# Swapping residues in an antibody Fv against a Demequina lutea transcriptional regulator

The target is a transcriptional regulator from Demequina lutea: MGILTVTHQARRADFTYLRDALGLTAGNLSQHLTVLEDAGLITVEKGYEGKRARTWVQLTRDGKQALRDEIATLKSLIGTIDGA

The starting Fv, with its heavy chain (HC) and light chain (LC) each numbered sequentially: VH: QVQLQQSDAELVKPGASVKISCKASGYTFTDHKIHWAKQKPEQGLEWIGYIFPRNGDTKYNEKFKGKATLTADKSSSTAYMQLNSLTSEDSAVYFCKRNGKKHWGQGTTLTVSS VL: DIQMTQSPASLSVSVGETVTITCRASENVGKGLAWYQQKQGKSPQLLVYAVSRRIDGVPSRFSGSGSGTQYSLKINSLQSEDFGSYYCQHLNNGTRTFGGGTRLEIK

The two are predicted to dock like this:
Amino acid sequence: MGILTVTHQARRADFTYLRDALGLTAGNLSQHLTVLEDAGLITVEKGYEGKRARTWVQLTRDGKQALRDEIATLKSLIGTIDGA
Amino acid sequence: QVQLQQSDAELVKPGASVKISCKASGYTFTDHKIHWAKQKPEQGLEWIGYIFPRNGDTKYNEKFKGKATLTADKSSSTAYMQLNSLTSEDSAVYFCKRNGKKHWGQGTTLTVSS
Amino acid sequence: DIQMTQSPASLSVSVGETVTITCRASENVGKGLAWYQQKQGKSPQLLVYAVSRRIDGVPSRFSGSGSGTQYSLKINSLQSEDFGSYYCQHLNNGTRTFGGGTRLEIK
Repeated sequence: MGILTVTHQARRADFTYLRDALGLTAGNLSQHLTVLEDAGLITVEKGYEGKRARTWVQLTRDGKQALRDEIATLKSLIGTIDGA
Repeated sequence: QVQLQQSDAELVKPGASVKISCKASGYTFTDHKIHWAKQKPEQGLEWIGYIFPRNGDTKYNEKFKGKATLTADKSSSTAYMQLNSLTSEDSAVYFCKRNGKKHWGQGTTLTVSS
Repeated sequence: DIQMTQSPASLSVSVGETVTITCRASENVGKGLAWYQQKQGKSPQLLVYAVSRRIDGVPSRFSGSGSGTQYSLKINSLQSEDFGSYYCQHLNNGTRTFGGGTRLEIK
């Protein structure tokens, strides 16, 4: 949820930004990104900003759908709790 | 509908090289990495590596460095895996896959025999 | 190198039964744990990622759980289409390691 949300808001996020925004270690974030990419929810691309190596993360169509589905589920749960 | 169509089964001699193809359709080829895996009946699955067609980036399982070379041709939407210096230990079914639930090729059987 | 020890190696069960397949890692693998299903003669398919997250379209009778070094896949009320082989997989940026597999057969 956190990685998909932050990446969606930024449209495209680099690794350092995600690490700092989410308060994760580099190793922990790297594993989460690998898991999400293998599941088809994000793409991870290495590139450069000037001479500095950068790692970029972006949601796929499936990733955007997964985020929408999670938001819809949370809204439904909140509505159920309010009605109860 | 995403499809990954692999080349036909190969029967080759020890010491030769083979190049297995994986033609992608139903999505934008440059948007997703293509992974390769090896499966022997008695040993299960092994990850070989991936290529990202957009920029040519590769990553290899250390066990397969020097054995496998991954390439991609954007114009034909085809990924390739070359296996060098073949031995009987390379006899297996090889799969390409895209990230996601079910985006696997049908498999290519490689038989290395004298 | 992380070893993934999967058990049982094979299991004979009837439709309607509940099964649990386990996967033990040689060290803590965190959320880097996935489960694949492979039916005979077919390619593998991803069922579960991040330990417990079902991929879209996977029935709720499949549930993954675990932490640290001990992980399991539970299949409630087994259906005839569930027979085949199951593999756990550890993954991180540098490696992807499959367990040895569990063959689930009709009793």

All structures and effects on binding described here come from computation rather than experiment.

Trial 1. The swap HC K33R increases predicted affinity and becomes the baseline. Arginine keeps the salt bridge to target E37 but gives up lysine's packing there and its hydrogen bond to the target V44 backbone. Several other contacts also disappear, while HC K97 gains a salt bridge to target D38, which may outweigh the losses.

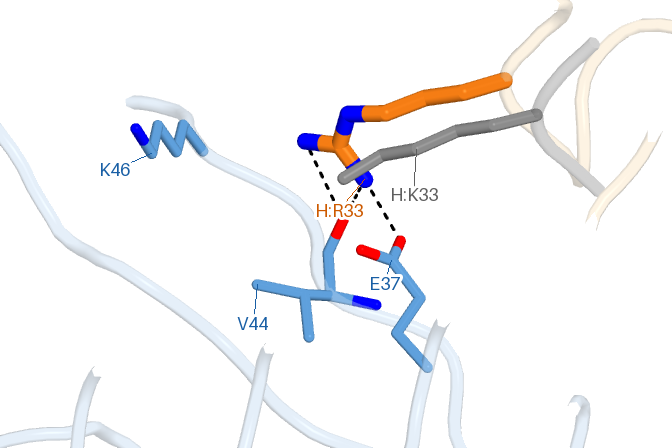
HC K33R beside target E37, V44 and K46, with the old side chain gray, the new one orange and target residues blue. Each close-up shows one of several predicted models, with close polar atoms joined by dashes; only those that persist from model to model count as bonds in the text.

Trial 2. With LC G32L and LC R53K, predicted affinity decreases. Leucine rests against target Q31, which glycine only grazes, but the backbones of LC V29 and LC K31 lose their hydrogen bonds to it. The shorter lysine also drops arginine's salt bridge to target E70. Either polar loss could be responsible, and the baseline stands.

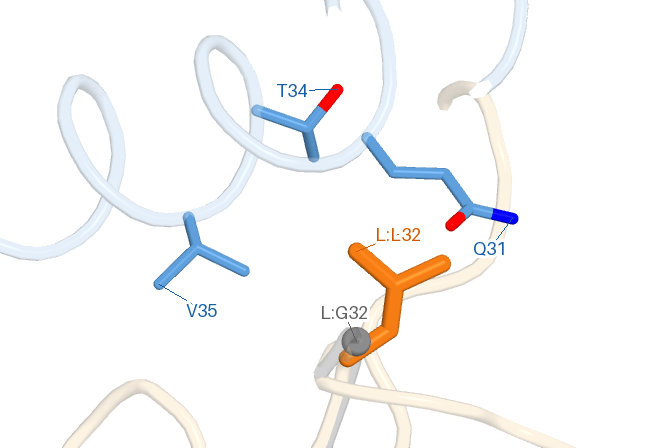
LC G32L beside target Q31, T34 and V35.

Trial 3. Pairing LC V29S with LC L91Y sharply decreases predicted affinity. In the baseline, the valine backbone hydrogen-bonds to target Q31, and the leucine lies against target V35 and D38. Tyrosine may be too bulky beside this helix, but the variant cannot be placed reliably enough to check.

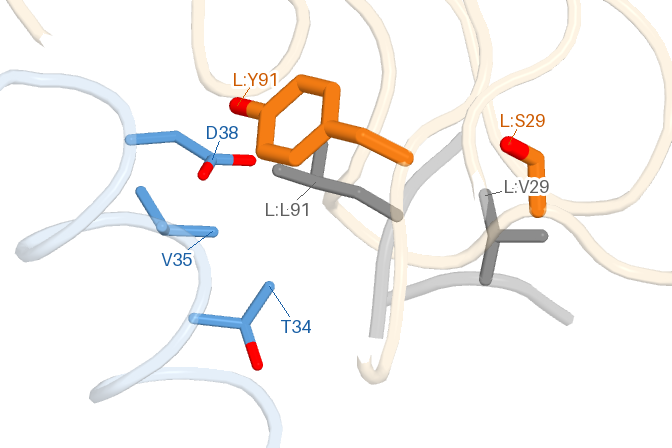
LC L91Y and LC V29S with target T34, V35 and D38.

Trial 4. HC G100S and LC R96N together bring a large decrease in predicted affinity. Both original residues hold target D38, glycine through a hydrogen bond between backbones and arginine through a salt bridge. No dependable complex emerges, though asparagine lacks the complementary charge and serine might crowd the backbone.

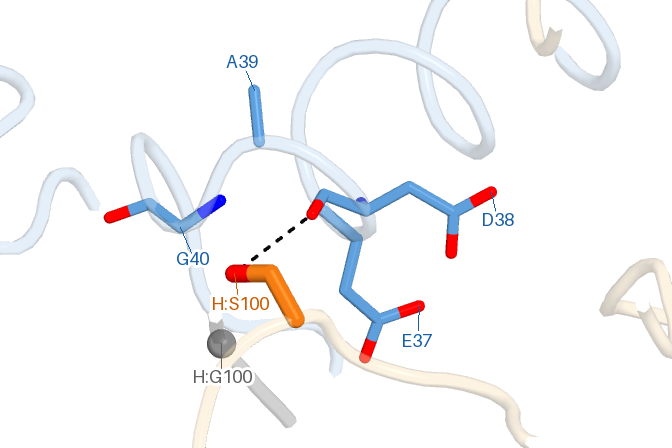
HC G100S beside target E37, D38, A39 and G40.

Trial 5. Combining HC R54G with LC G32L, R53K and I55L leaves predicted affinity essentially unchanged, so the baseline stays. Salt bridges to target E45 and E70 vanish, and packing again replaces hydrogen bonds at target Q31. Comparison with trial 2 suggests that HC R54G, LC I55L or both compensate, but the contacts do not show how.

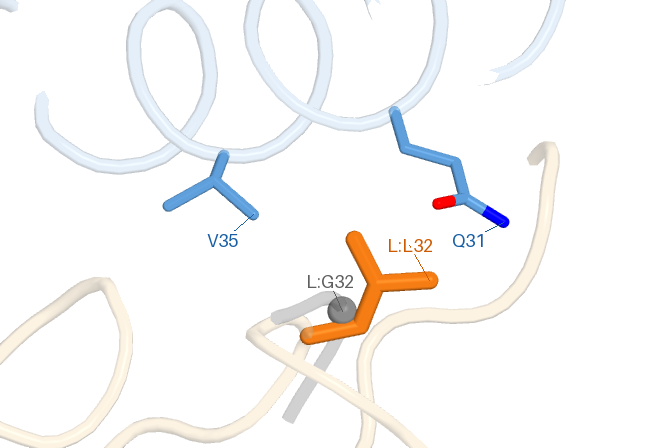
LC G32L beside target Q31 and V35.

Trial 6. After HC F52N and LC R96K, predicted affinity decreases steeply, and the binding geometry is uncertain. The baseline phenylalanine has no consistent target contact, whereas the arginine pairs with target D38. Lysine preserves the charge, so arginine's reach and forked tip may matter, although neither swap is tested alone.

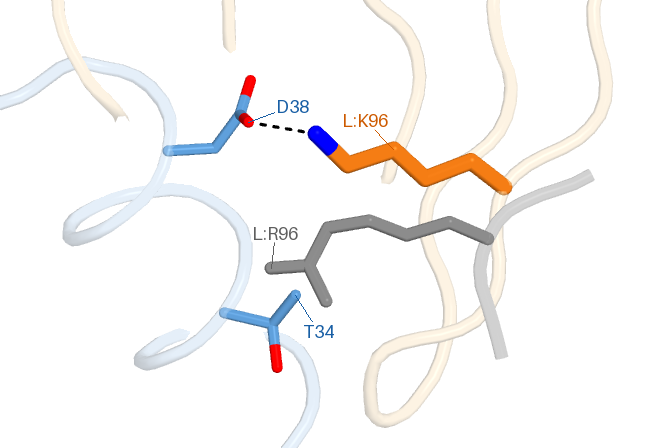
LC R96K beside target T34 and D38.

Trial 7. HC H32F with HC F52Q increases predicted affinity, and both enter the baseline. Where histidine merely brushes target T43, phenylalanine lies against both T43 and T60, whose methyl groups plausibly suit a nonpolar ring. Glutamine lightly touches target V44, and HC N99 regains its hydrogen bond to the target E37 backbone. The credit belongs to the pair.

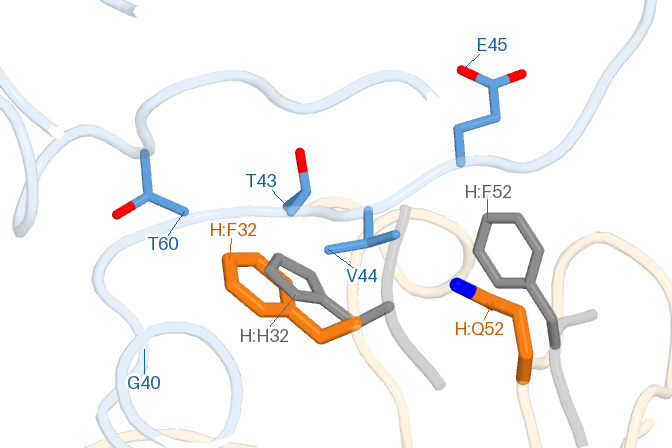
HC H32F and HC F52Q with target T43, V44, E45 and T60.

Trial 8. Introducing HC N99I and LC Y49K greatly decreases predicted affinity. Isoleucine cannot reproduce asparagine's side-chain hydrogen bonding, used here on the target E37 backbone. Lysine brings a charge where tyrosine covers the nonpolar target residues V35, A39 and L41. Either could be costly, but the variant gives no trustworthy structure.

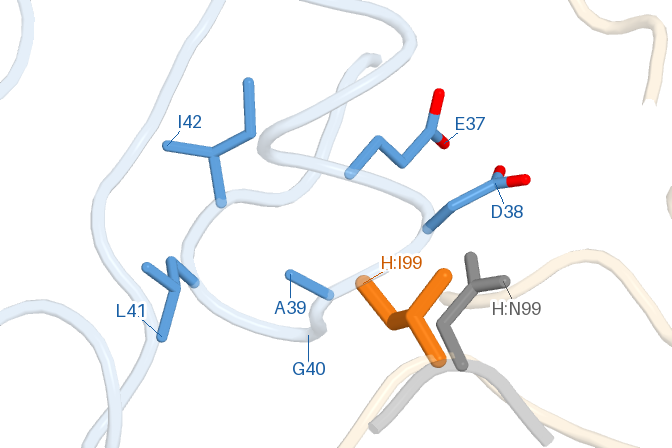
HC N99I, overlaid on the baseline pose, near target E37, D38, A39 and G40.

Trial 9. With HC F32Y and HC R54Y, predicted affinity decreases markedly. The baseline phenylalanine sits on target T43 and T60, while the arginine scarcely reaches target E45. An added hydroxyl at the first site or a ring at the second may fit poorly; with the variant's placement unresolved, the cause remains open.

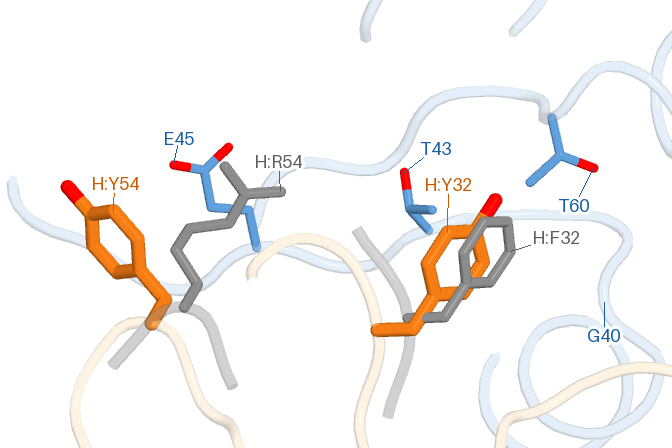
HC F32Y and HC R54Y with target G40, T43, E45 and T60.

Trial 10. LC K31S plus LC L91N decreases predicted affinity. Serine hydrogen-bonds to target H32, replacing lysine's packing there and its backbone bond to target Q31. Asparagine hydrogen-bonds to target D38 but loses leucine's packing across target T34, V35 and D38. The new bonds apparently fail to repay the lost coverage of the helix.

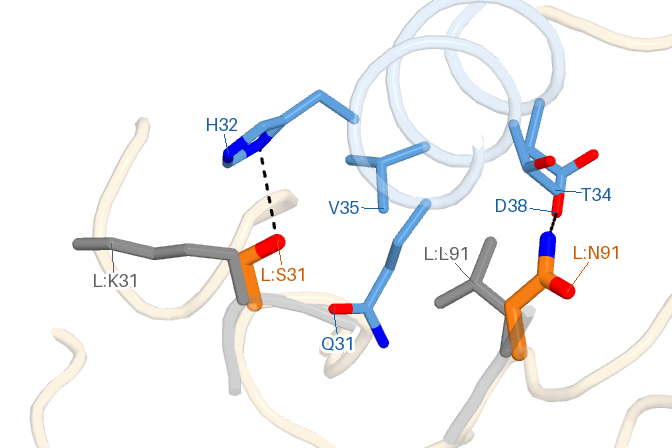
LC L91N and LC K31S with target Q31, H32, T34, V35 and D38.

Trial 11. When HC R33K joins LC K31F, G32L and R53K, predicted affinity increases, and all four are kept. The restored HC lysine maintains the salt bridge to target E37. Phenylalanine spreads over target Q31, H32 and V35, and leucine also meets Q31, although hydrogen bonds to Q31 and the bridge to target E70 are lost. Since LC G32L and R53K fare poorly in trial 2, the ring is a plausible contributor, but no variant isolates it.

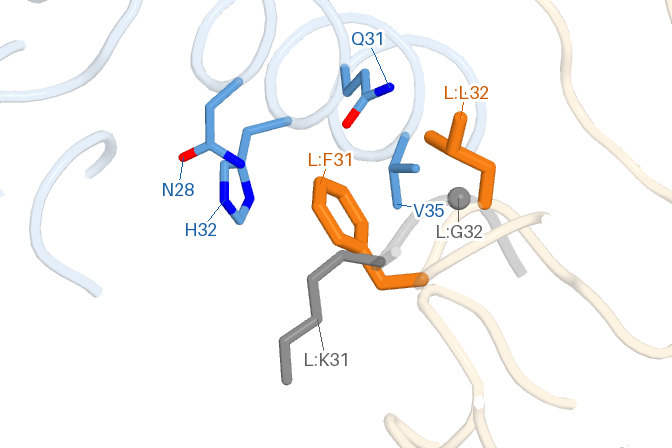
LC K31F and LC G32L with target N28, Q31, H32 and V35.

Trial 12. HC G100T and LC F31V produce a steep decrease in predicted affinity, with no reliable bound arrangement. A branched threonine may obstruct the close backbone approach that glycine makes to target D38. Valine, meanwhile, is probably too small to span target Q31, H32 and V35.

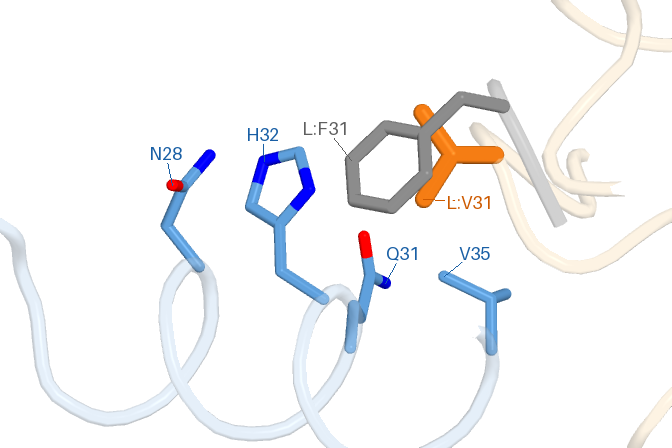
LC F31V beside target N28, Q31, H32 and V35.

Trial 13. LC Y49L alone greatly decreases predicted affinity. Leucine still meets target V35 and A39 but no longer reaches L41, and LC L46 loses its contact with target A39. A new salt bridge between HC R54 and target E45 does not compensate. This framework position seems to need tyrosine's breadth, beyond simple hydrophobicity.

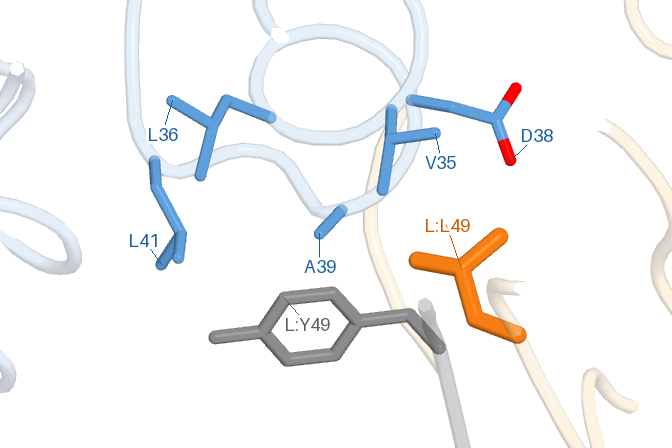
LC Y49L beside target V35, A39 and L41.

Trial 14. With HC D31Y and LC Y49N, predicted affinity decreases sharply, and the Fv has no well-defined placement. The original aspartate only skims target T43. Trial 13 makes the loss of LC Y49 the likelier cause, since a small polar asparagine is poorly suited to covering target V35, A39 and L41.

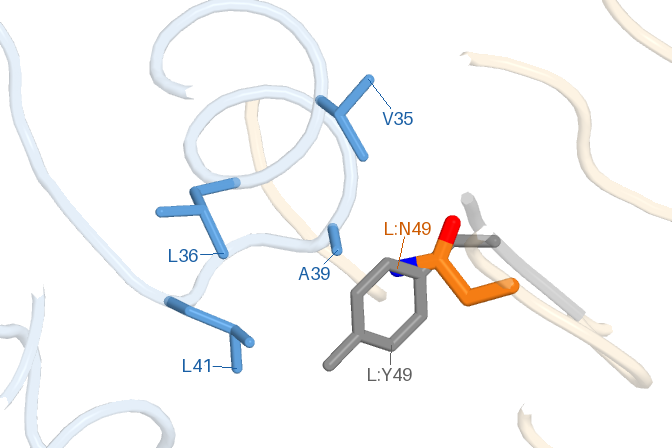
LC Y49N, overlaid on the baseline pose, near target V35, L36, A39 and L41.

Trial 15. Making HC F32A and HC K33N together strongly decreases predicted affinity. Alanine loses the ring's packing against target T43 and T60, and asparagine loses both the packing and the salt bridge at target E37. Shortening these neighbors appears to release the first HC loop's grip.

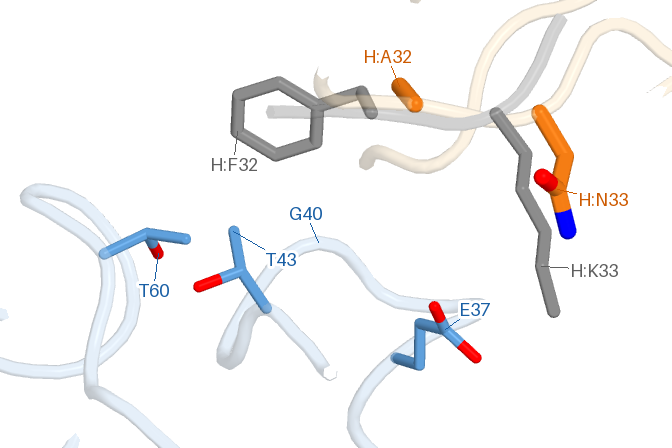
HC F32A and HC K33N with target E37, G40, T43 and T60.

Trial 16. LC I55M and LC T95N increase predicted affinity and pass into the baseline. The longer, flexible methionine settles against target A39, which isoleucine hardly reaches, while LC L91 loses contact with target T34. Neither residue at LC 95 steadily engages the target, so methionine offers the simpler explanation, though an indirect effect of asparagine is possible.

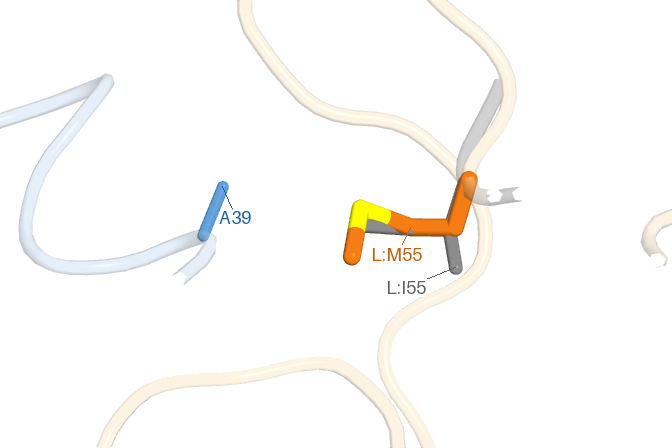
LC I55M beside target A39.

Trial 17. HC D31L with LC L32F causes a large decrease in predicted affinity. HC 31 remains marginal to target T43. The new phenylalanine covers target Q31, H32 and V35, but neighboring LC F31 loses its hold on target Q31 and V35. The rings may compete for one surface, although the HC swap could also contribute.

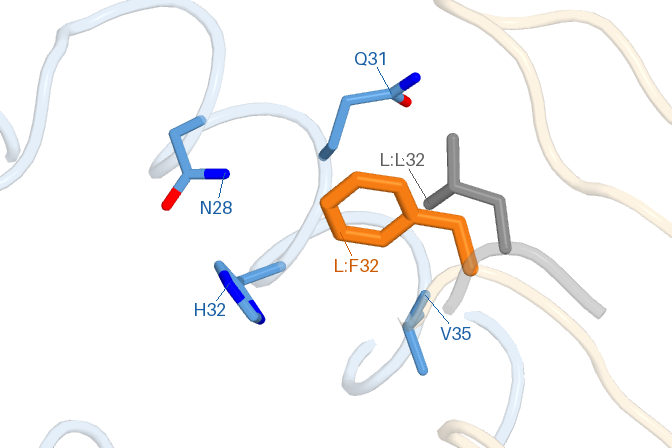
LC L32F beside target N28, Q31, H32 and V35.

Trial 18. After LC N92T, predicted affinity is about the same, and the swap is not kept. A glancing contact with target T34 disappears, as does the packing of LC L91 against target V35, apparently at little cost.

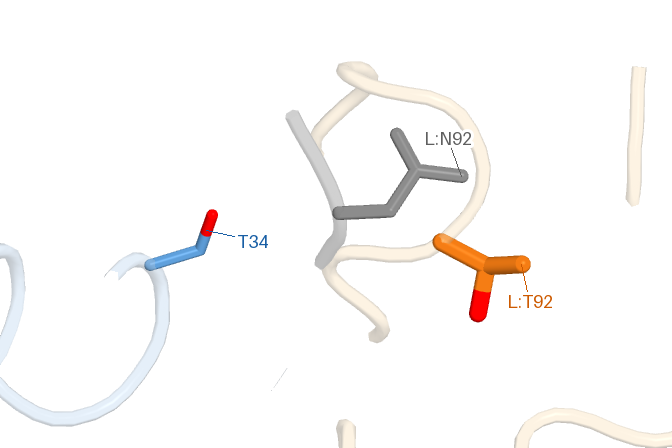
LC N92T beside target T34.

The best design is the baseline from trial 16: VH: QVQLQQSDAELVKPGASVKISCKASGYTFTDFKIHWAKQKPEQGLEWIGYIQPRNGDTKYNEKFKGKATLTADKSSSTAYMQLNSLTSEDSAVYFCKRNGKKHWGQGTTLTVSS VL: DIQMTQSPASLSVSVGETVTITCRASENVGFLLAWYQQKQGKSPQLLVYAVSKRMDGVPSRFSGSGSGTQYSLKINSLQSEDFGSYYCQHLNNGNRTFGGGTRLEIK

It carries HC H32F and F52Q, with LC K31F, G32L, R53K, I55M and T95N. Its predicted affinity is far above that of the starting Fv, and its interface is modelled with moderate confidence.

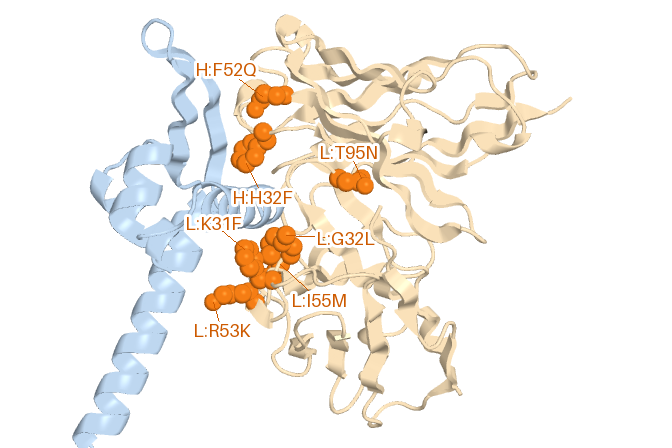
The final complex, with the target pale blue, the binder pale orange and side chains that differ from the start as orange spheres.

Against this target, the predictions favor polar partners for its acidic E37 and D38, flanked by nonpolar packing. Target E37 takes lysine or arginine at HC 33 and a hydrogen bond from HC N99. Target D38 takes arginine at LC 96 and the backbone of HC G100. Around them, the favored rings are HC F32 on target T43 and T60, LC F31 on target Q31, H32 and V35, and LC Y49 on target V35, A39 and L41. Of these, LC Y49 has the most direct support, from a single swap. Leucines at LC 32 and LC 91 and methionine at LC 55 complete the packing along the helix.

The predictions argue against shrinking those rings, enlarging HC G100, replacing LC R96 even with lysine, or exchanging helix packing for small polar side chains. Extra bulk is no general remedy, since variants with tyrosine at HC 32 or LC 91, or a second phenylalanine at LC 32, fare much worse. Most of these cautions rest on combined swaps, so they apply more firmly to the combinations than to any one residue.